# Tuning an antibody Fv against YoaA

The target is YoaA, a putative N-acetyltransferase. The site combines a stretch of β-strands, the turn between two of them, and a neighbouring helix with the loop leading into it.

Target sequence: MVTKDNPIKVFAIEIEGEAAGSIGIFPQTDIHEKSAEIGYWLSEKYWRNGIMSSAVRDIVKYGFDTFDIVRIYAKPFSSNERSQRVLEKAGFALEARLKKALYKNGEFMDELIYVRFKE

Starting Fv: VH: QVQLVQSGAEVKKPGSSVKVSCKASGYTSNTDLISWVRQAPGQGLEYLGIIFIGSGDPNYNEKFKGRVTITADKSTSTAYMELSSLRSEDTAVYYCARSRMRLLPSPPYSEVWGQGTMVTVSS VL: DVVMTQSPLSLPVTLGQPASISCRSSQSLVNVLGKSVLYWFQQRPGQSPRRLIYEASKRDSGVPDRFSGSGSGTDFTLKISRVEAEDVGVYYCMQKNGFPKTFGQGTKLEIK

Here is the predicted structure of the unmutated complex.
Amino acid sequence: MVTKDNPIKVFAIEIEGEAAGSIGIFPQTDIHEKSAEIGYWLSEKYWRNGIMSSAVRDIVKYGFDTFDIVRIYAKPFSSNERSQRVLEKAGFALEARLKKALYKNGEFMDELIYVRFKE
Amino acid sequence: QVQLVQSGAEVKKPGSSVKVSCKASGYTSNTDLISWVRQAPGQGLEYLGIIFIGSGDPNYNEKFKGRVTITADKSTSTAYMELSSLRSEDTAVYYCARSRMRLLPSPPYSEVWGQGTMVTVSS
Amino acid sequence: DVVMTQSPLSLPVTLGQPASISCRSSQSLVNVLGKSVLYWFQQRPGQSPRRLIYEASKRDSGVPDRFSGSGSGTDFTLKISRVEAEDVGVYYCMQKNGFPKTFGQGTKLEIK
């Protein structure tokens, strides 16, 4: 594990000793180098406890403090309303809706872009 | 500097109920959990249950299920533990303790304990 | 419930000498991340418990380096390299790998 020259990007979520989920932040490259994407998951038994919103807020602060970025975004599917609530509670704003951008299991879905900027 | 301040000592009759409060001062988070632990005189530590402050979702030690109710008031950052159908065996110091969600590999947040609440059950 | 068994239950020690406390669990305390979810607590007379060790071997903030934890799986040890007068109290191991979390019986450390 290399931490000084390569800051940690993926974190495990631990609740009372249990590995409950994960959250990661991924700085982009080239012309997107001032942006980072986040992604996450949480065990169903911990949904609706405010846990993921708090973790997202923590990763946003960590991201702006650690990486030379000004923009953090997430791309939930339009069908994933839980993730949308998490992002809204964590202070993200819907920036774009990419209609029919996703195709999965025989169905088209919209891709949403939620964003938060360095203050 | 987070502190947990518990309500004062109580003397109760068998068959009655007691409700102990645990108020957090200082910074709190939706990922805070309050555990309740008791210690009978001269005895070890026994876990009663836990609650998420933010959601108010409790989990109970099966030994106490049906007699213990743990609740939280997020607006006042206060957790409560109520134990019903009291017996002389329930005489103990009752502690609350705060823990918090951790993002590994970061070190855990400090675990903070209340000062304890003596509950005496006597006829 | 996961049963936590400590030995010894009473530990008289001469000042400046080492002390060792054993804790055994009825089930493995290794979680899916390979960490032993085992804690050590100190309770000084008249005080609330204080966490000393997390993840079996890691000292909590502000804990003197004379305290050390070791072991994994089911067998764990707390050691104090040189006992000081302030170390008097009861020591508990505790697990969070199974629900409900459970404590050992406690080990009362006394100065001879």

Residues are numbered sequentially along each chain, not by an antibody scheme. All structures and changes in binding here are computed predictions, with nothing measured at the bench. Each design is built on the baseline, meaning the best design so far.

## The strands, the turn and their borders

The first design combines heavy Ser55Leu, Leu104Asn and Pro105Leu, and it ranks far lower than the starting Fv. In the baseline, heavy Ser55 hydrogen-bonds to target Asn49, heavy Leu104 pairs its backbone with target Ala12, and heavy Pro105 rests on target Ile8 and Phe11. The variant cannot be placed reliably, so its contacts are unknown. Losing a rigid proline and a hydrophobic leucine may unsettle CDR-H3, but the substitutions cannot be judged separately.

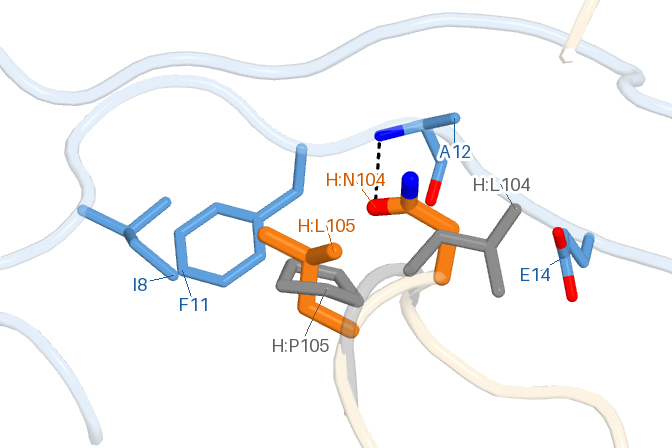
Heavy Leu104Asn and Pro105Leu beside target Ile8, Phe11, Ala12 and Glu14, with old side chains gray, new ones orange and target residues blue. Only one of the repeated predictions is pictured each time, with dashes for its possible hydrogen bonds; the text goes by what most predictions agree on, which may be fewer bonds.

With light Val37Ser and Lys101Gln, the modelled interaction gets much weaker. Light Val37 originally sits against target Gly17 in the turn, while light Lys101 forms a salt bridge with target Glu16. Again there is no trustworthy pose to inspect. Neutral glutamine cannot replace that charge pairing, which is one plausible cost.

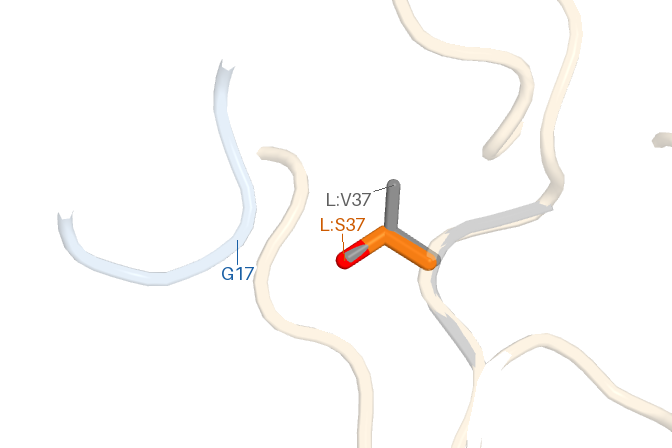
Light Val37Ser beside target Gly17.

Heavy Thr31Ser with light Leu33His comes out behind in the prediction. Without threonine's methyl group, heavy residue 31 leaves target Ile51 and only grazes target Ser54. Light His33 keeps leucine's contact with target Ala19 and adds target Ala12, but light Val37 comes off target Gly17. A polar ring may suit these alanines less well than leucine does.

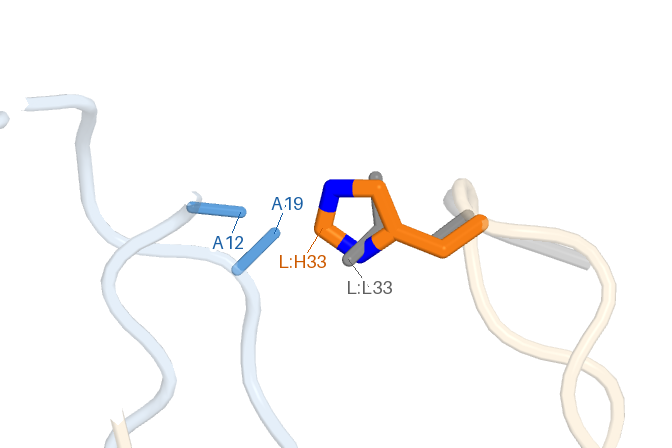
Light Leu33His beside target Ala12 and Ala19.

For heavy Ser55Gln and Arg102His, the predicted effect is negative. Heavy Gln55 still lies against target Asn49, but its hydrogen bond moves to the backbone of target Arg48. Heavy His102 preserves the backbone pairing with target Glu14 and trades the salt bridge for a hydrogen bond. Either change could be responsible, and the starting Fv remains the baseline.

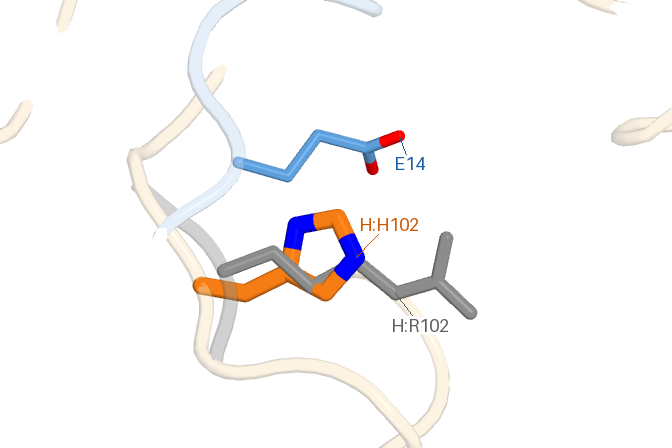
Heavy Arg102His beside target Glu14.

## The CDR1 loops on either side of the site

Heavy Asp32Tyr together with light Val32Ser ranks higher, and both enter the baseline. Their own contacts do not explain why: heavy residue 32 has no persistent partner before or after, and light residue 32 just brushes target Ala19 in both. The loops may be resettling, since heavy Thr31 gains target Gly50, light Leu33 gains target Ala12, and heavy Met101 shifts from target Ile13 and Ile15 to Ser54.

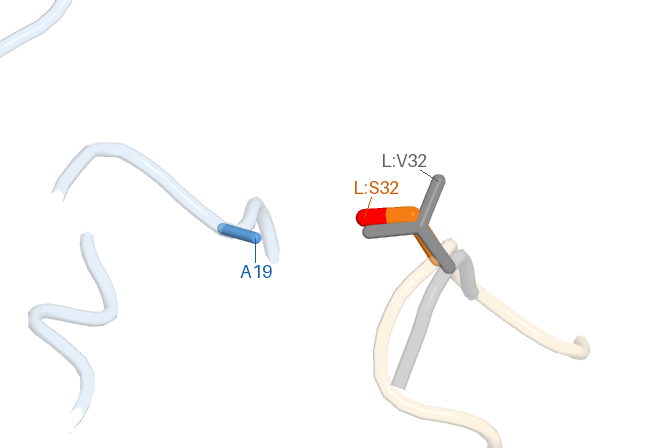
Light Val32Ser beside target Ala19.

With heavy Asn30Asp, Thr31Ser and Ser110Pro, the modelled interaction gets stronger, so all three carry forward. Heavy Asp30 skims target Asn49 and Gly50, where asparagine has no lasting contact. Heavy Ser31 keeps target Gly50 but releases target Ser54, which now hydrogen-bonds to heavy Arg100. Heavy residue 110 stays off the target, though proline might stiffen CDR-H3. The gain comes even though heavy Arg102 loses its salt bridge to target Glu14.

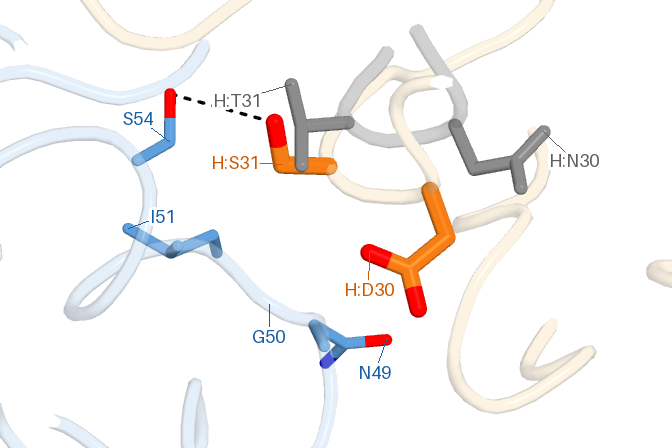
Heavy Thr31Ser and Asn30Asp beside target Asn49, Gly50, Ile51 and Ser54.

The design with heavy Asp30Asn and light Leu33Asn ranks lower. Heavy residue 30 loses its charge and stays marginally in touch with target Asn49. Light Leu33 covers target Ala12 and Ala19, whereas asparagine only grazes them and target Glu14. Lost hydrophobic packing is a reasonable explanation, although the heavy substitution may contribute.

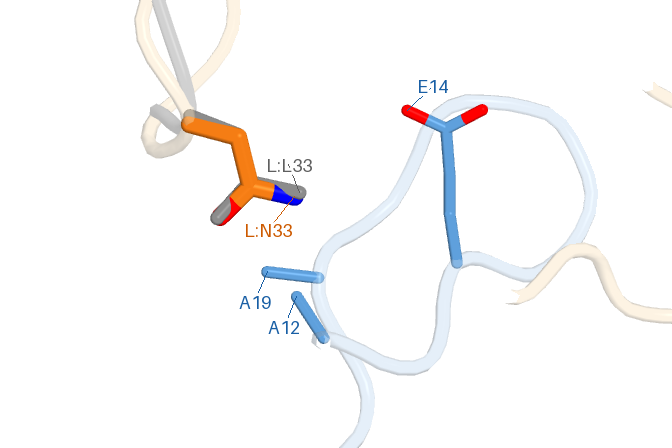
Light Leu33Asn beside target Ala12, Glu14 and Ala19.

Heavy Ser31Thr, heavy Leu33Phe and light Asn97Arg together have a negative predicted effect. Heavy Thr31 adds a hydrogen bond to target Ser54, and light residue 97 has no stable contact in either form. Heavy Phe33 meets target Ile15 as leucine does, but heavy Phe52 loses target Ile15 and Tyr46, and heavy Ser55 loses its backbone hydrogen bond to target Asn49. This suggests that the larger ring crowds CDR-H2.

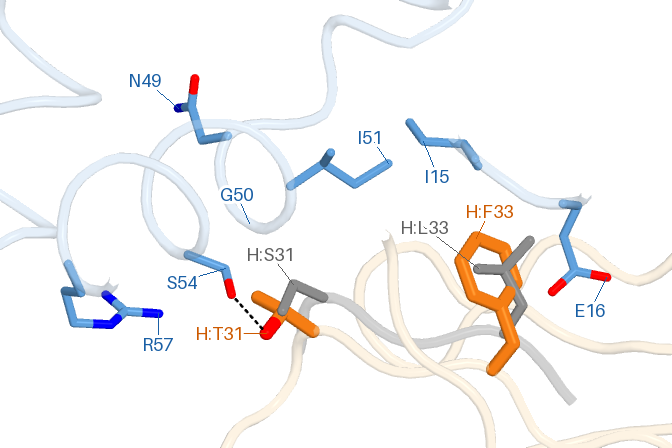
Heavy Ser31Thr and Leu33Phe with target Ile15, Glu16, Asn49, Gly50, Ile51, Ser54 and Arg57.

Heavy Ser31Thr and light Asn97Arg on their own come out ahead in the prediction and join the baseline. That isolates heavy Leu33Phe as the harmful substitution in the previous design. The benefit looks indirect, because heavy Thr31 gives up serine's contact with target Gly50 and light Arg97 has no steady partner either. Instead, heavy Asp30 hydrogen-bonds to target Ser54, heavy Tyr32 settles on target Ile51, and the backbone of heavy Gly54 bonds to target Asn49. Meanwhile, heavy Leu33 leaves target Ile15 and heavy Leu103 leaves target Ile13.

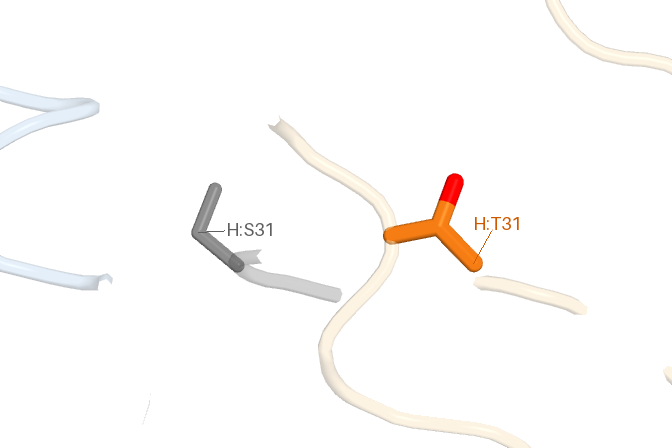
Heavy Ser31Thr, with the old binder laid onto the new pose and no target residue close enough to draw.

## The helix and the loop leading into it

Heavy Tyr32Asp, Gly54Ser and Arg100Leu make the modelled interaction much weaker. In the baseline, heavy Arg100 hydrogen-bonds to target Ser54 and forms a salt bridge with target Asp58, and a leucine side chain can do neither. Heavy Asp32 loses tyrosine's packing against target Ile51, while heavy residue 54 still finds a hydrogen bond to target Asn49. The likeliest cost is a looser hold on the helix.

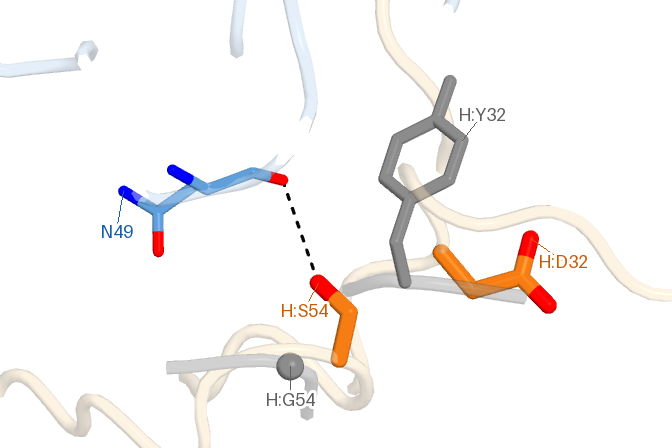
Heavy Gly54Ser and Tyr32Asp with target Asn49, the old binder laid onto the new pose.

Combining heavy Tyr32Leu, Ser55Tyr and Tyr109Leu puts the design far behind in the prediction. Heavy Leu32 does not keep tyrosine's contact with target Ile51, so hydrophobicity alone may not suffice there. Heavy Leu109 lacks the hydroxyl for hydrogen bonding to target Asp58. Heavy Tyr55 reaches target Arg48 and the backbone of target Gly50, but both it and heavy Gly54 lose their bonds to target Asn49, perhaps because the ring is too bulky for a close approach.

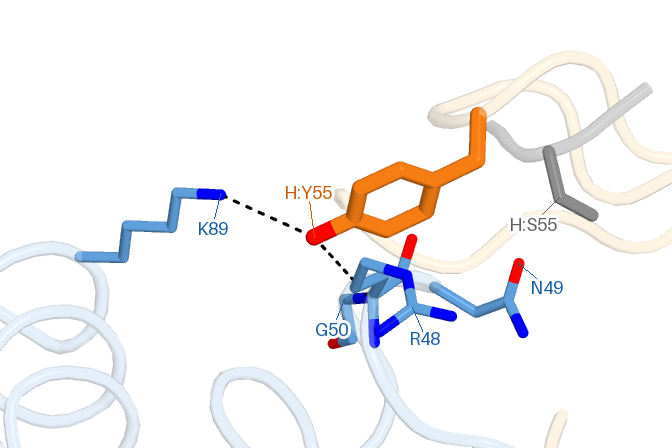
Heavy Ser55Tyr beside target Arg48, Asn49, Gly50 and Lys89.

## The hydrophobic surfaces along the strands

For heavy Thr31Asn with light Asn31Ser and Leu33Asn, the predicted effect is strongly negative. Light Asn31 hydrogen-bonds to target Glu14 and the backbone of target Gly17, while the shorter serine hardly reaches that glycine. Light Asn33 again gives up the packing on target Ala12 and Ala19. Heavy Asn31 bonds to target Ser54, but heavy Asp30 loses that partner and its salt bridge to target Arg57, and heavy Tyr32 leaves target Ile51. Both flanks appear to suffer.

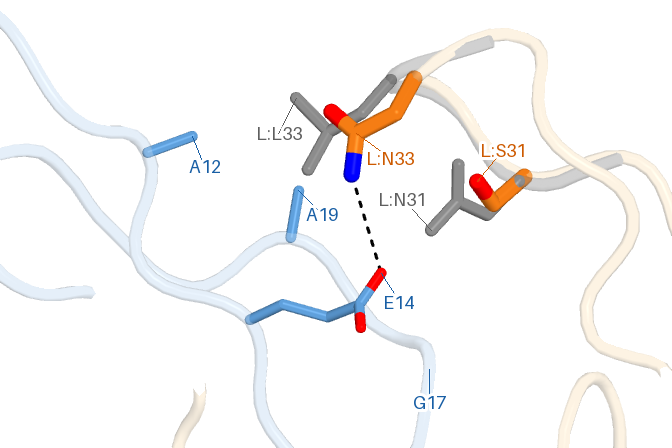
Light Leu33Asn and Asn31Ser beside target Ala12, Glu14, Gly17 and Ala19.

The design carrying heavy Phe52Lys, Ser99Arg and Met101Leu ranks lower. Heavy Phe52 spans target Tyr46, Asn49 and Ile51, of which lysine keeps only Asn49. Heavy Arg99 lies against target Glu16, losing serine's hydrogen bond without forming a salt bridge. Heavy Leu101 retains target Ala55 and picks up Ile51, but lets go of target Ile13, Ile15 and Ser54. Flexible, unbranched methionine may fit better between strand and helix.

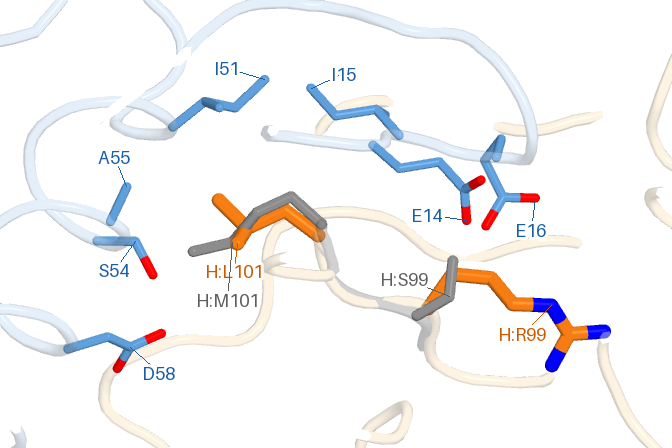
Heavy Met101Leu and Ser99Arg with target Glu14, Ile15, Glu16, Ile51, Ser54, Ala55 and Asp58.

With heavy Leu103Ile and light Leu33Phe, the modelled interaction gets far weaker. Local contacts explain little: heavy Ile103 still meets target Phe11, and light Phe33 keeps target Ala12 and Ala19 while adding Glu14. Across the site, however, heavy Asp30 loses target Ser54 and Arg57, and heavy Tyr32 loses target Ile51. Altered side-chain shapes at the strands may tilt CDR-H1 away from the helix.

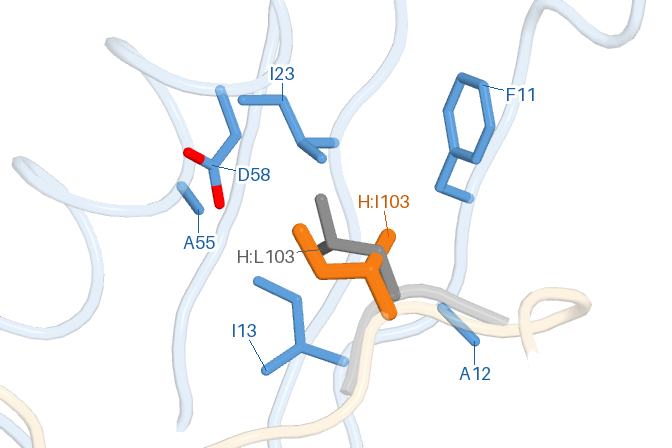
Heavy Leu103Ile with target Phe11, Ala12, Ile13, Ile23, Ala55 and Asp58.

## The whole interface

The best design is the baseline established by heavy Ser31Thr and light Asn97Arg. It ranks far higher than the start, with a confidently predicted interface. Its net substitutions are heavy Asn30Asp, Asp32Tyr and Ser110Pro, plus light Val32Ser and Asn97Arg, since heavy residue 31 is back to threonine.

Final Fv: VH: QVQLVQSGAEVKKPGSSVKVSCKASGYTSDTYLISWVRQAPGQGLEYLGIIFIGSGDPNYNEKFKGRVTITADKSTSTAYMELSSLRSEDTAVYYCARSRMRLLPSPPYPEVWGQGTMVTVSS VL: DVVMTQSPLSLPVTLGQPASISCRSSQSLVNSLGKSVLYWFQQRPGQSPRRLIYEASKRDSGVPDRFSGSGSGTDFTLKISRVEAEDVGVYYCMQKRGFPKTFGQGTKLEIK

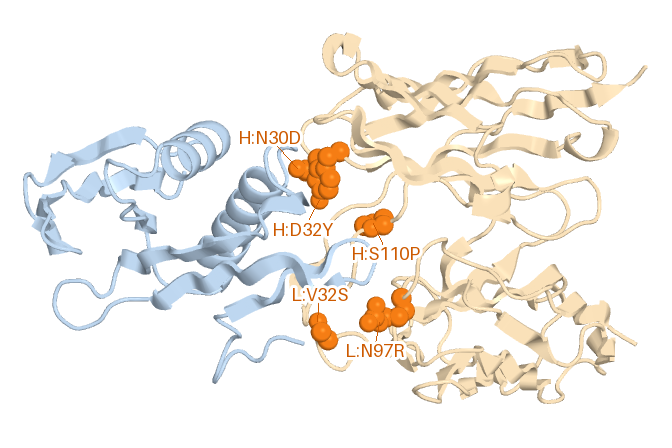
The final complex, with the target pale blue, the binder pale orange and side chains that differ from the start as orange spheres.

Along the strands, the predictions favor a CDR-H3 that pairs its backbone with target Glu14 and Ala12 through heavy Arg102 and Leu104, with hydrophobic packing from heavy Met101, Leu103 and Pro105. Light Leu33 supplies a medium-sized aliphatic cover for target Ala12 and Ala19. At the turn, the favored arrangement surrounds target Glu16 with positive light Lys96 and Lys101 and small, polar heavy Ser99, while light Asn31 and Val37 meet target Gly17.

On the helix, the predictions favor complementary charges and hydrogen bonds: heavy Asp30 facing target Ser54 and Arg57, and heavy Arg100 and Tyr109 facing target Asp58. They also favor aromatic heavy Tyr32 and Phe52 around target Ile51, and small heavy Gly54 and Ser55 beside target Asn49.

The clearest thing to avoid is phenylalanine at heavy 33. Other warnings rest on combined substitutions, but designs rank lower whenever they enlarge heavy Ser55, put a polar or aromatic residue at light 33, or replace the hydrophobic residues at the CDR-H3 tip. The salt bridge from heavy Arg102 to target Glu14 returns in several lower-ranked designs, so the predictions favor keeping the contacts on the helix and its adjoining loop over recovering that charge pair.